# Mutating a nanobody against probable protein ariadne-2

The target is probable protein ariadne-2 from Cyprinoidei.

Target sequence: MSNDEKRYDGSETDIKFVKRCCDIDPYDDDPNVLRAELSCGHVTAPQTLTDYCRIQLEQGKPELICPKCKQQWSYIEVRKLAKLTPEEHQNFEENLAKNAARKMVDIKNVSILPSHLLSSHVLKVG

Starting nanobody sequence: DVQLQESGGGLVQAGGSLRLSCAASGSISSFFAIGWWRQAPGKEREFVARINSSGSAALADSVKGRFTISIDSAENTLALQMNRLKPEDTAVYYCFARIVDEYWGQGTQVTVSS

Here is the predicted structure of the unmutated complex.
Amino acid sequence: MSNDEKRYDGSETDIKFVKRCCDIDPYDDDPNVLRAELSCGHVTAPQTLTDYCRIQLEQGKPELICPKCKQQWSYIEVRKLAKLTPEEHQNFEENLAKNAARKMVDIKNVSILPSHLLSSHVLKVG
Amino acid sequence: DVQLQESGGGLVQAGGSLRLSCAASGSISSFFAIGWWRQAPGKEREFVARINSSGSAALADSVKGRFTISIDSAENTLALQMNRLKPEDTAVYYCFARIVDEYWGQGTQVTVSS
Repeated sequence: MSNDEKRYDGSETDIKFVKRCCDIDPYDDDPNVLRAELSCGHVTAPQTLTDYCRIQLEQGKPELICPKCKQQWSYIEVRKLAKLTPEEHQNFEENLAKNAARKMVDIKNVSILPSHLLSSHVLKVG
Repeated sequence: DVQLQESGGGLVQAGGSLRLSCAASGSISSFFAIGWWRQAPGKEREFVARINSSGSAALADSVKGRFTISIDSAENTLALQMNRLKPEDTAVYYCFARIVDEYWGQGTQVTVSS
């Protein structure tokens, strides 16, 4: 039993609480655990959302994406539903900024071609 | 790219014990989840156990109380301690890891004789 795992207690505002199983970690299925519905319709617990988003950022992703439907989550939603601590929030913001900056450098380093030959797929790689 | 290598499978009599290990090429502490699935002859692959990034274990009902899943951070290995084995536990056991993408080992055979 982990006493440091973040949980919802139902007092949180502007959260759509559900008791359905987590979509991000489907083996997180305790029926006594309160979970939340994300804007994409999928279900998460706050620690699960924190951990999955941290890993996306550590993998260099510049956006936070639902693993089930691939819809992007806004950072405002993630911060609220994951109940980010101030330390977690600062780390997430730093990594988002770093990952976005790295993506911009990668775009500038693409070989120069006439503009009608460049595609968005080439510019989005990396 | 993550490489997973299972070991520790073999033949054991019913009631016996085995300990499976999975060595990973990446730091296990950075994975979203790592665990074990198994596939018996003529059956679909089924979940056995996983540890998530918070350290929380989940086990299939059929193995609860008999199997224990653990991570050795110093050795960077995942273990599955299997006690009170039954013939129905006979299967190929696969190590499974998730970061963003999913990765699988090649499997290790466990055979439980009556």

All structures and outcomes described here are computed predictions, and none has been measured in an experiment.

## Round 1: A58K

A58K, in the binder's CDR2, is predicted to destabilize the complex strongly, so the starting sequence remains the working design. Alanine only grazes target Y27, whereas lysine lies against that ring and forms a salt bridge with target D29. Meanwhile, binder S53 loses its packing against target D51. The new ion pair may come at the price of a poorer fit elsewhere in the loop.

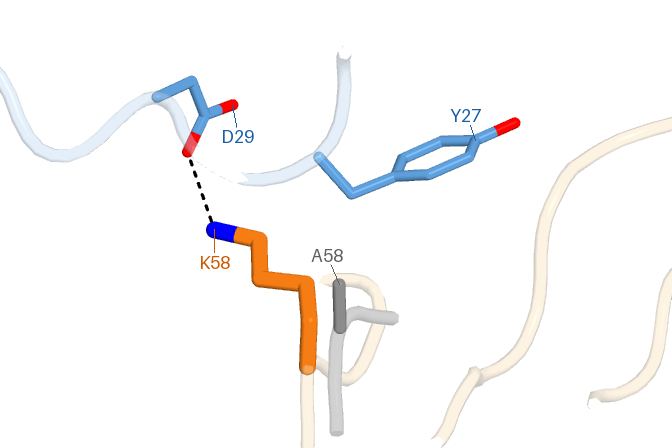
A58K beside target Y27 and D29, with the old side chain in gray, the new one in orange and target residues in blue. Here and below, any dashes link polar atoms that lie close in one sampled model; the description keeps to bonds found in a majority of the models.

## Round 2: F32D

The CDR1 mutation F32D is predicted to destabilize the complex severely and is dropped. Phenylalanine nestles among target I24, D25, T48, D51, Y52 and I55; with aspartate, the binder cannot be placed reliably. A likely reason is that a broad nonpolar surface gives way to a negative charge beside the target's own aspartates.

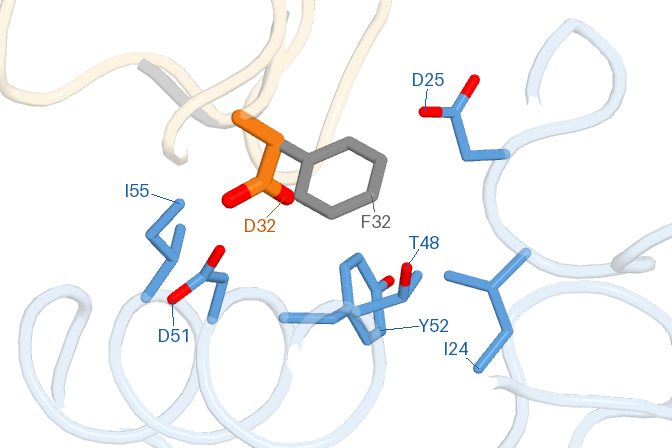
F32D overlaid on the working design's position, among target I24, D25, T48, D51, Y52 and I55.

## Round 3: R50G

R50G removes a CDR2 side chain and is predicted to destabilize the complex greatly. The arginine, which is retained, forms a salt bridge with target D25 and rests against target Y27. Glycine can do neither, and no dependable binding arrangement emerges. This acidic, aromatic loop of the target appears well suited to a long, positively charged partner.

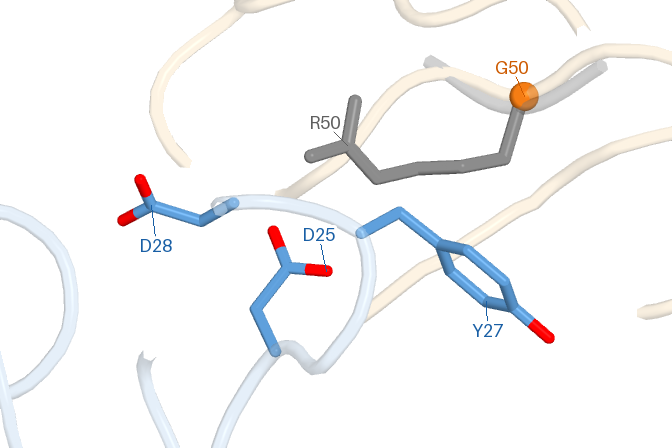
R50G overlaid on the working design's position, near target D25, Y27 and D28.

## Round 4: S53Y

Also in CDR2, S53Y is predicted to destabilize the complex and is set aside. Like serine, tyrosine packs against and hydrogen-bonds to target D51, but neighboring binder S54 loses its own bond to that aspartate. Binder R98 gains contact with target Y52 and P67, and the backbone of binder V100 bonds to target Y52. The bulky ring may shift the binder in a way these gains cannot repay.

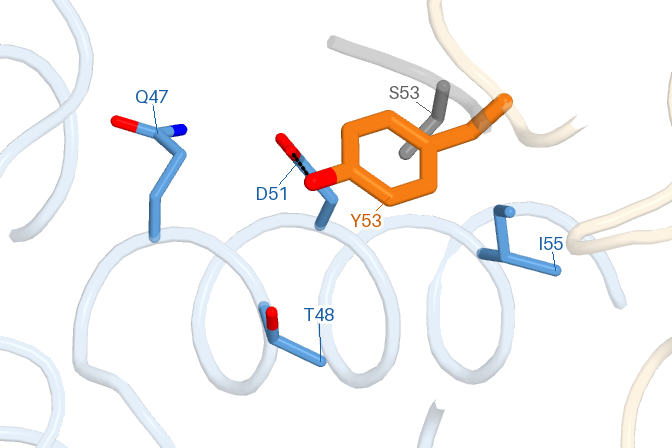
S53Y with target Q47, T48, D51 and I55.

## Round 5: F31H

Placing histidine in CDR1 through F31H is predicted to destabilize the complex markedly, so phenylalanine stays. Either ring merely brushes target I55, and the contacts do not explain so large an effect.

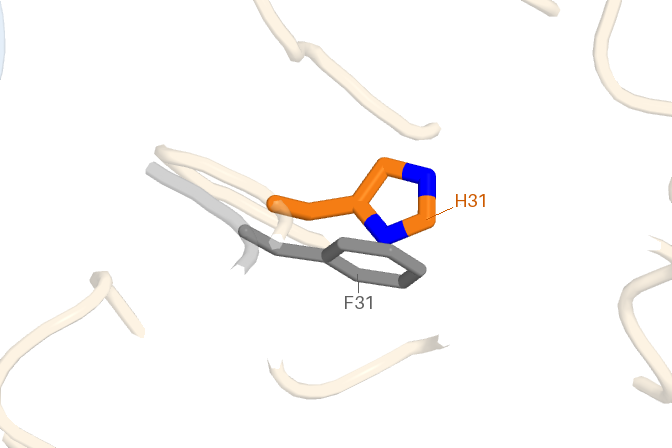
F31H, with no target residue near enough to be drawn.

## Round 6: S53A

S53A, in CDR2, is predicted to stabilize the complex and enters the working design. Alanine gives up serine's hydrogen bond to target D51 but still sits against that residue. A hydroxyl must shed water to enter an interface, and here its bond may not have covered that cost.

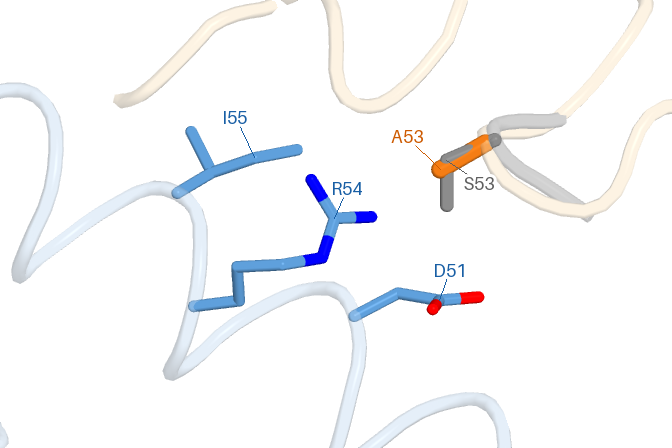
S53A with target D51, R54 and I55.

## Round 7: S56F

Made on the design carrying A53, the CDR2 mutation S56F is predicted to destabilize the complex strongly and is discarded. Serine has no lasting partner on the target, while phenylalanine reaches target D4 and E5. These charged residues probably fare better in water than against a hydrophobic ring.

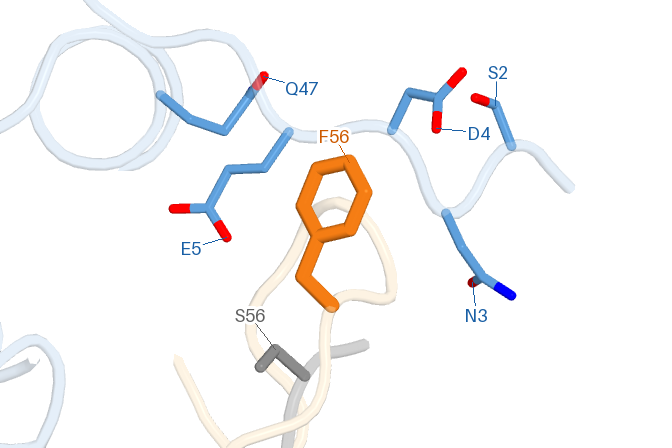
S56F near target S2, N3, D4, E5 and Q47.

## Round 8: R98E

R98E reverses a charge in CDR3 and is predicted to leave the stability of the complex about unchanged. Arginine makes only glancing contact with target I24, Y52 and P67, and glutamate makes none that persists. Binder V100 also trades target Q56 for target K61. Position 98 seems to contribute little at this stage, and the working design keeps arginine.

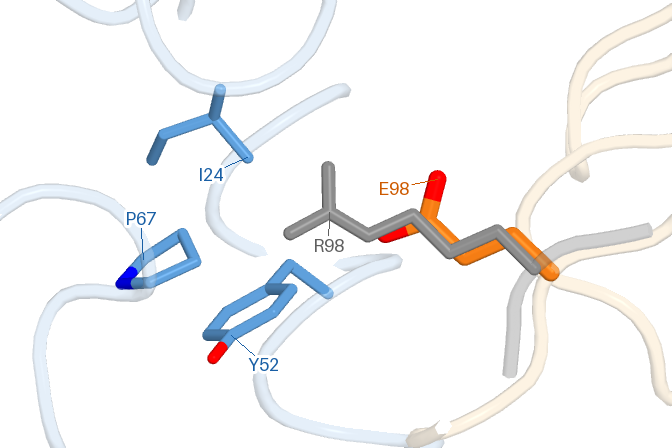
R98E with target I24, Y52 and P67.

## Round 9: F32M

With F32M in CDR1, the prediction is a greatly destabilized complex, and the mutation is dropped. Methionine holds on to target D51, Y52 and I55 but not I24, D25 or T48. Although binder F96 now meets target Y27, binder I99 parts from target Q59, and binder V100 from target Q56 and Q59. A flexible chain apparently cannot seat the binder as the flat ring does.

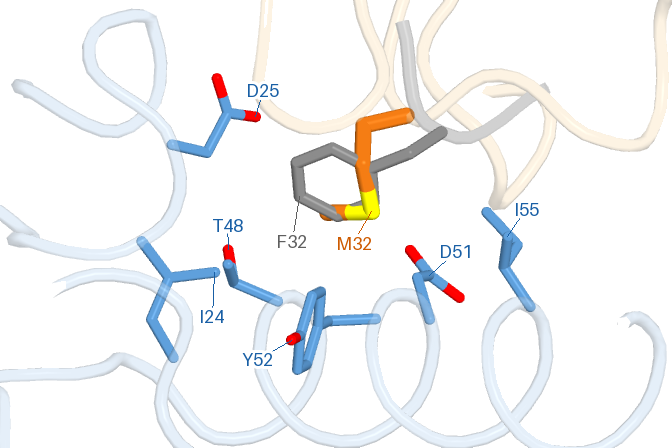
F32M among target I24, D25, T48, D51, Y52 and I55.

## Round 10: S54R

The CDR2 mutation S54R is predicted to destabilize the complex, so serine is kept. Its hydrogen bond to target D51 is exchanged for salt bridges with target E5 and D51, plus packing against target E5 and Q47. The charges match, but ordering and dehydrating a long side chain may cost more than the pairing returns. New contacts from binder V100 to target Y52 and K61 do not make up the difference.

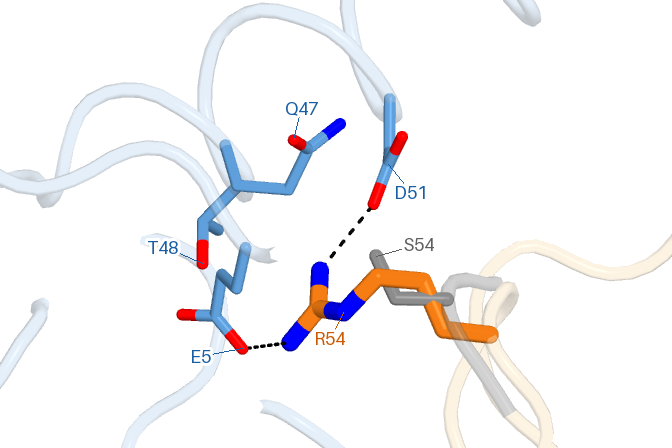
S54R with target E5, Q47, T48 and D51.

## Round 11: A53P

A53P puts proline into CDR2 and is predicted to destabilize the complex severely. Alanine fits against target D51, whereas the proline variant finds no well-defined position on the target. Proline restricts the backbone and lacks an amide hydrogen, so it may distort the loop. Alanine remains.

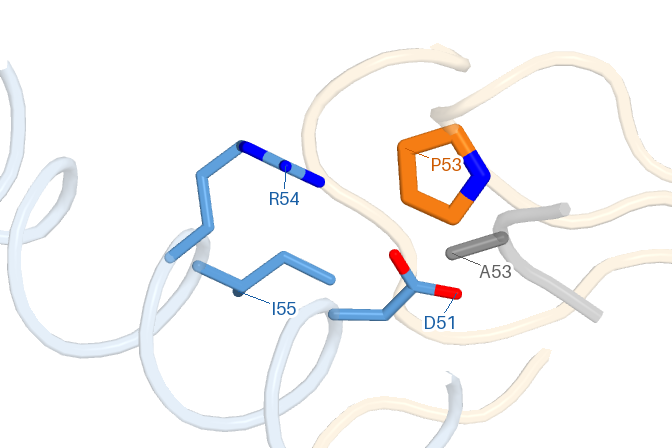
A53P with target D51, R54 and I55.

## Round 12: S30Y

Enlarging a CDR1 residue with S30Y is predicted to destabilize the complex sharply, and the working design stands. Serine skims target I55, and tyrosine only skims target I55 and E58. Such faint contacts leave the loss unexplained.

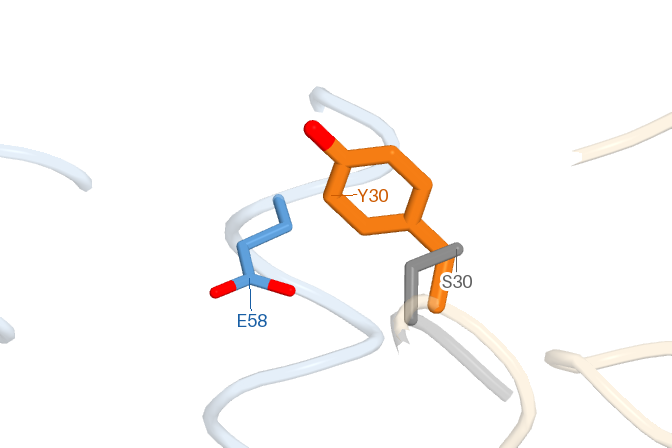
S30Y near target E58.

## Round 13: F32L

F32L, in CDR1, is predicted to destabilize the complex strongly and is not kept. Of phenylalanine's partners, leucine retains only target D51 and Y52, and binder V100 comes away from target Q56 and Q59. Together with the aspartate and methionine variants, this suggests that the site needs the ring's size and shape as well as its nonpolar character.

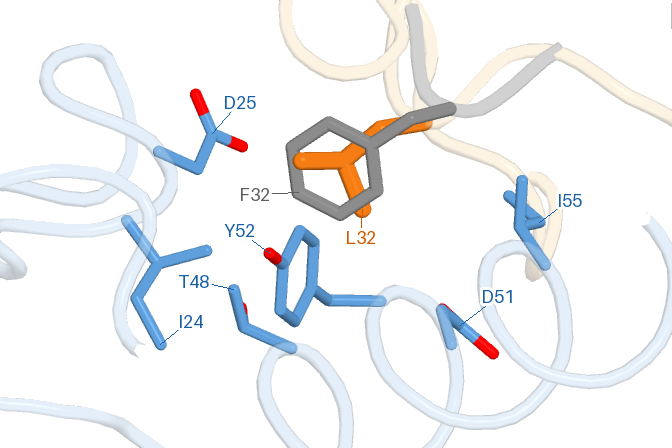
F32L among target I24, D25, T48, D51, Y52 and I55.

## Round 14: V100D

In CDR3, V100D is predicted to stabilize the complex, and it joins S53A in the working design. Valine leans on target Q56 and Q59. Aspartate instead accepts a hydrogen bond from target Y52 and forms a salt bridge with target K61, while the backbone of binder I99 gains a hydrogen bond to target Q56. A carboxylate probably suits this spot because both a donor and a positive charge lie within reach.

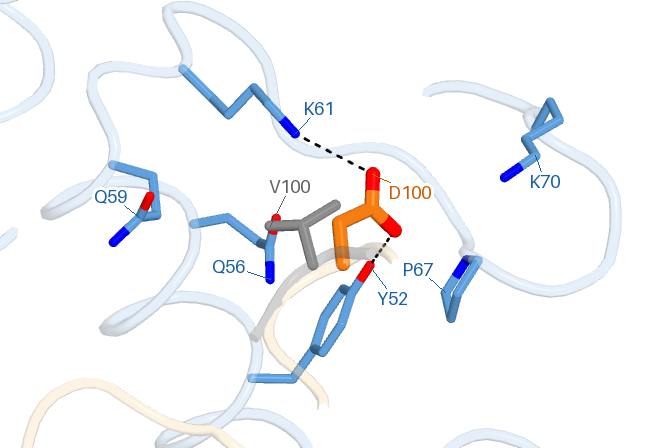
V100D with target Y52, Q56, Q59, K61, P67 and K70.

## Round 15: S54D

S54D, in CDR2, is predicted to destabilize the complex greatly relative to the updated working design, and is rejected. Serine hydrogen-bonds to target D51, but the aspartate variant yields no trustworthy binding geometry. Repulsion between the carboxylates is a plausible cause. Since arginine also loses ground here, a small neutral donor seems the better match.

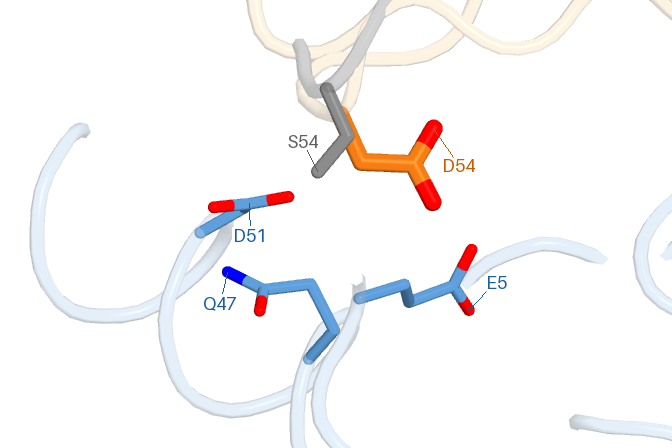
S54D overlaid on the working design's position, near target E5, Q47 and D51.

## Round 16: A53V

The CDR2 mutation A53V is predicted neither to stabilize nor to destabilize the complex appreciably, so alanine stays. Both side chains rest against target D51. The position seems to have room for a modest branched group without rewarding it.

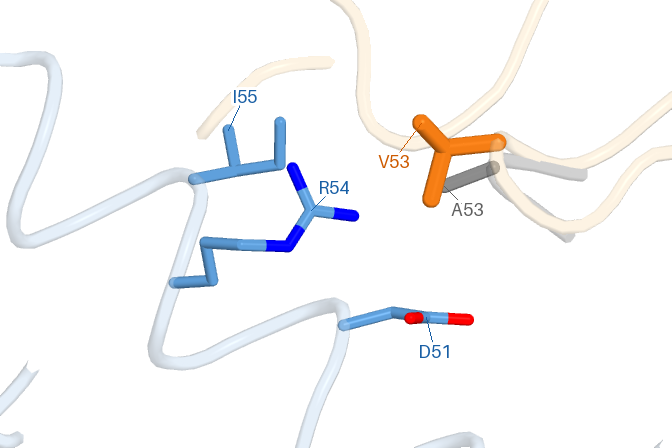
A53V with target D51, R54 and I55.

## What the target asks of a binder

The best design overall is S53A+V100D. It is predicted to form a far more stable complex than the starting nanobody, and its interface is modelled with confidence.

Final sequence: DVQLQESGGGLVQAGGSLRLSCAASGSISSFFAIGWWRQAPGKEREFVARINASGSAALADSVKGRFTISIDSAENTLALQMNRLKPEDTAVYYCFARIDDEYWGQGTQVTVSS

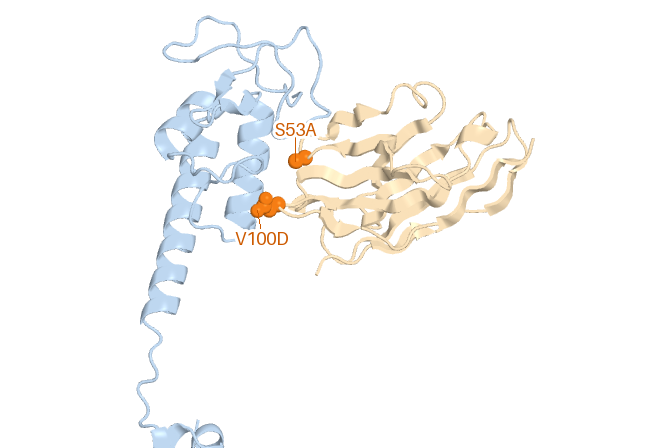
The whole final complex, with the target in pale blue, the binder in pale orange and the side chains of S53A+V100D as orange spheres.

The predictions favor phenylalanine at binder position 32, set against target I24, D25, T48, D51 and Y52. They also favor arginine at 50, which pairs with target D25 and joins binder framework residue F47 against target Y27. Facing target D51, the binder does best with alanine or valine at 53 and a hydrogen-bonding serine at 54. In CDR3, aspartate at 100 is preferred for engaging target Y52 and K61. Beside it, binder I99 contacts target Q56 and Q59, and binder R98 bonds to the backbone of target I24.

The predictions disfavor acidic or aliphatic substitutes at binder position 32, glycine at 50, tyrosine or proline at 53, and either charge at 54. They also argue for leaving binder S30, F31, S56 and A58 alone: although these residues make little contact with the target, the replacement tried at each carries a large predicted cost.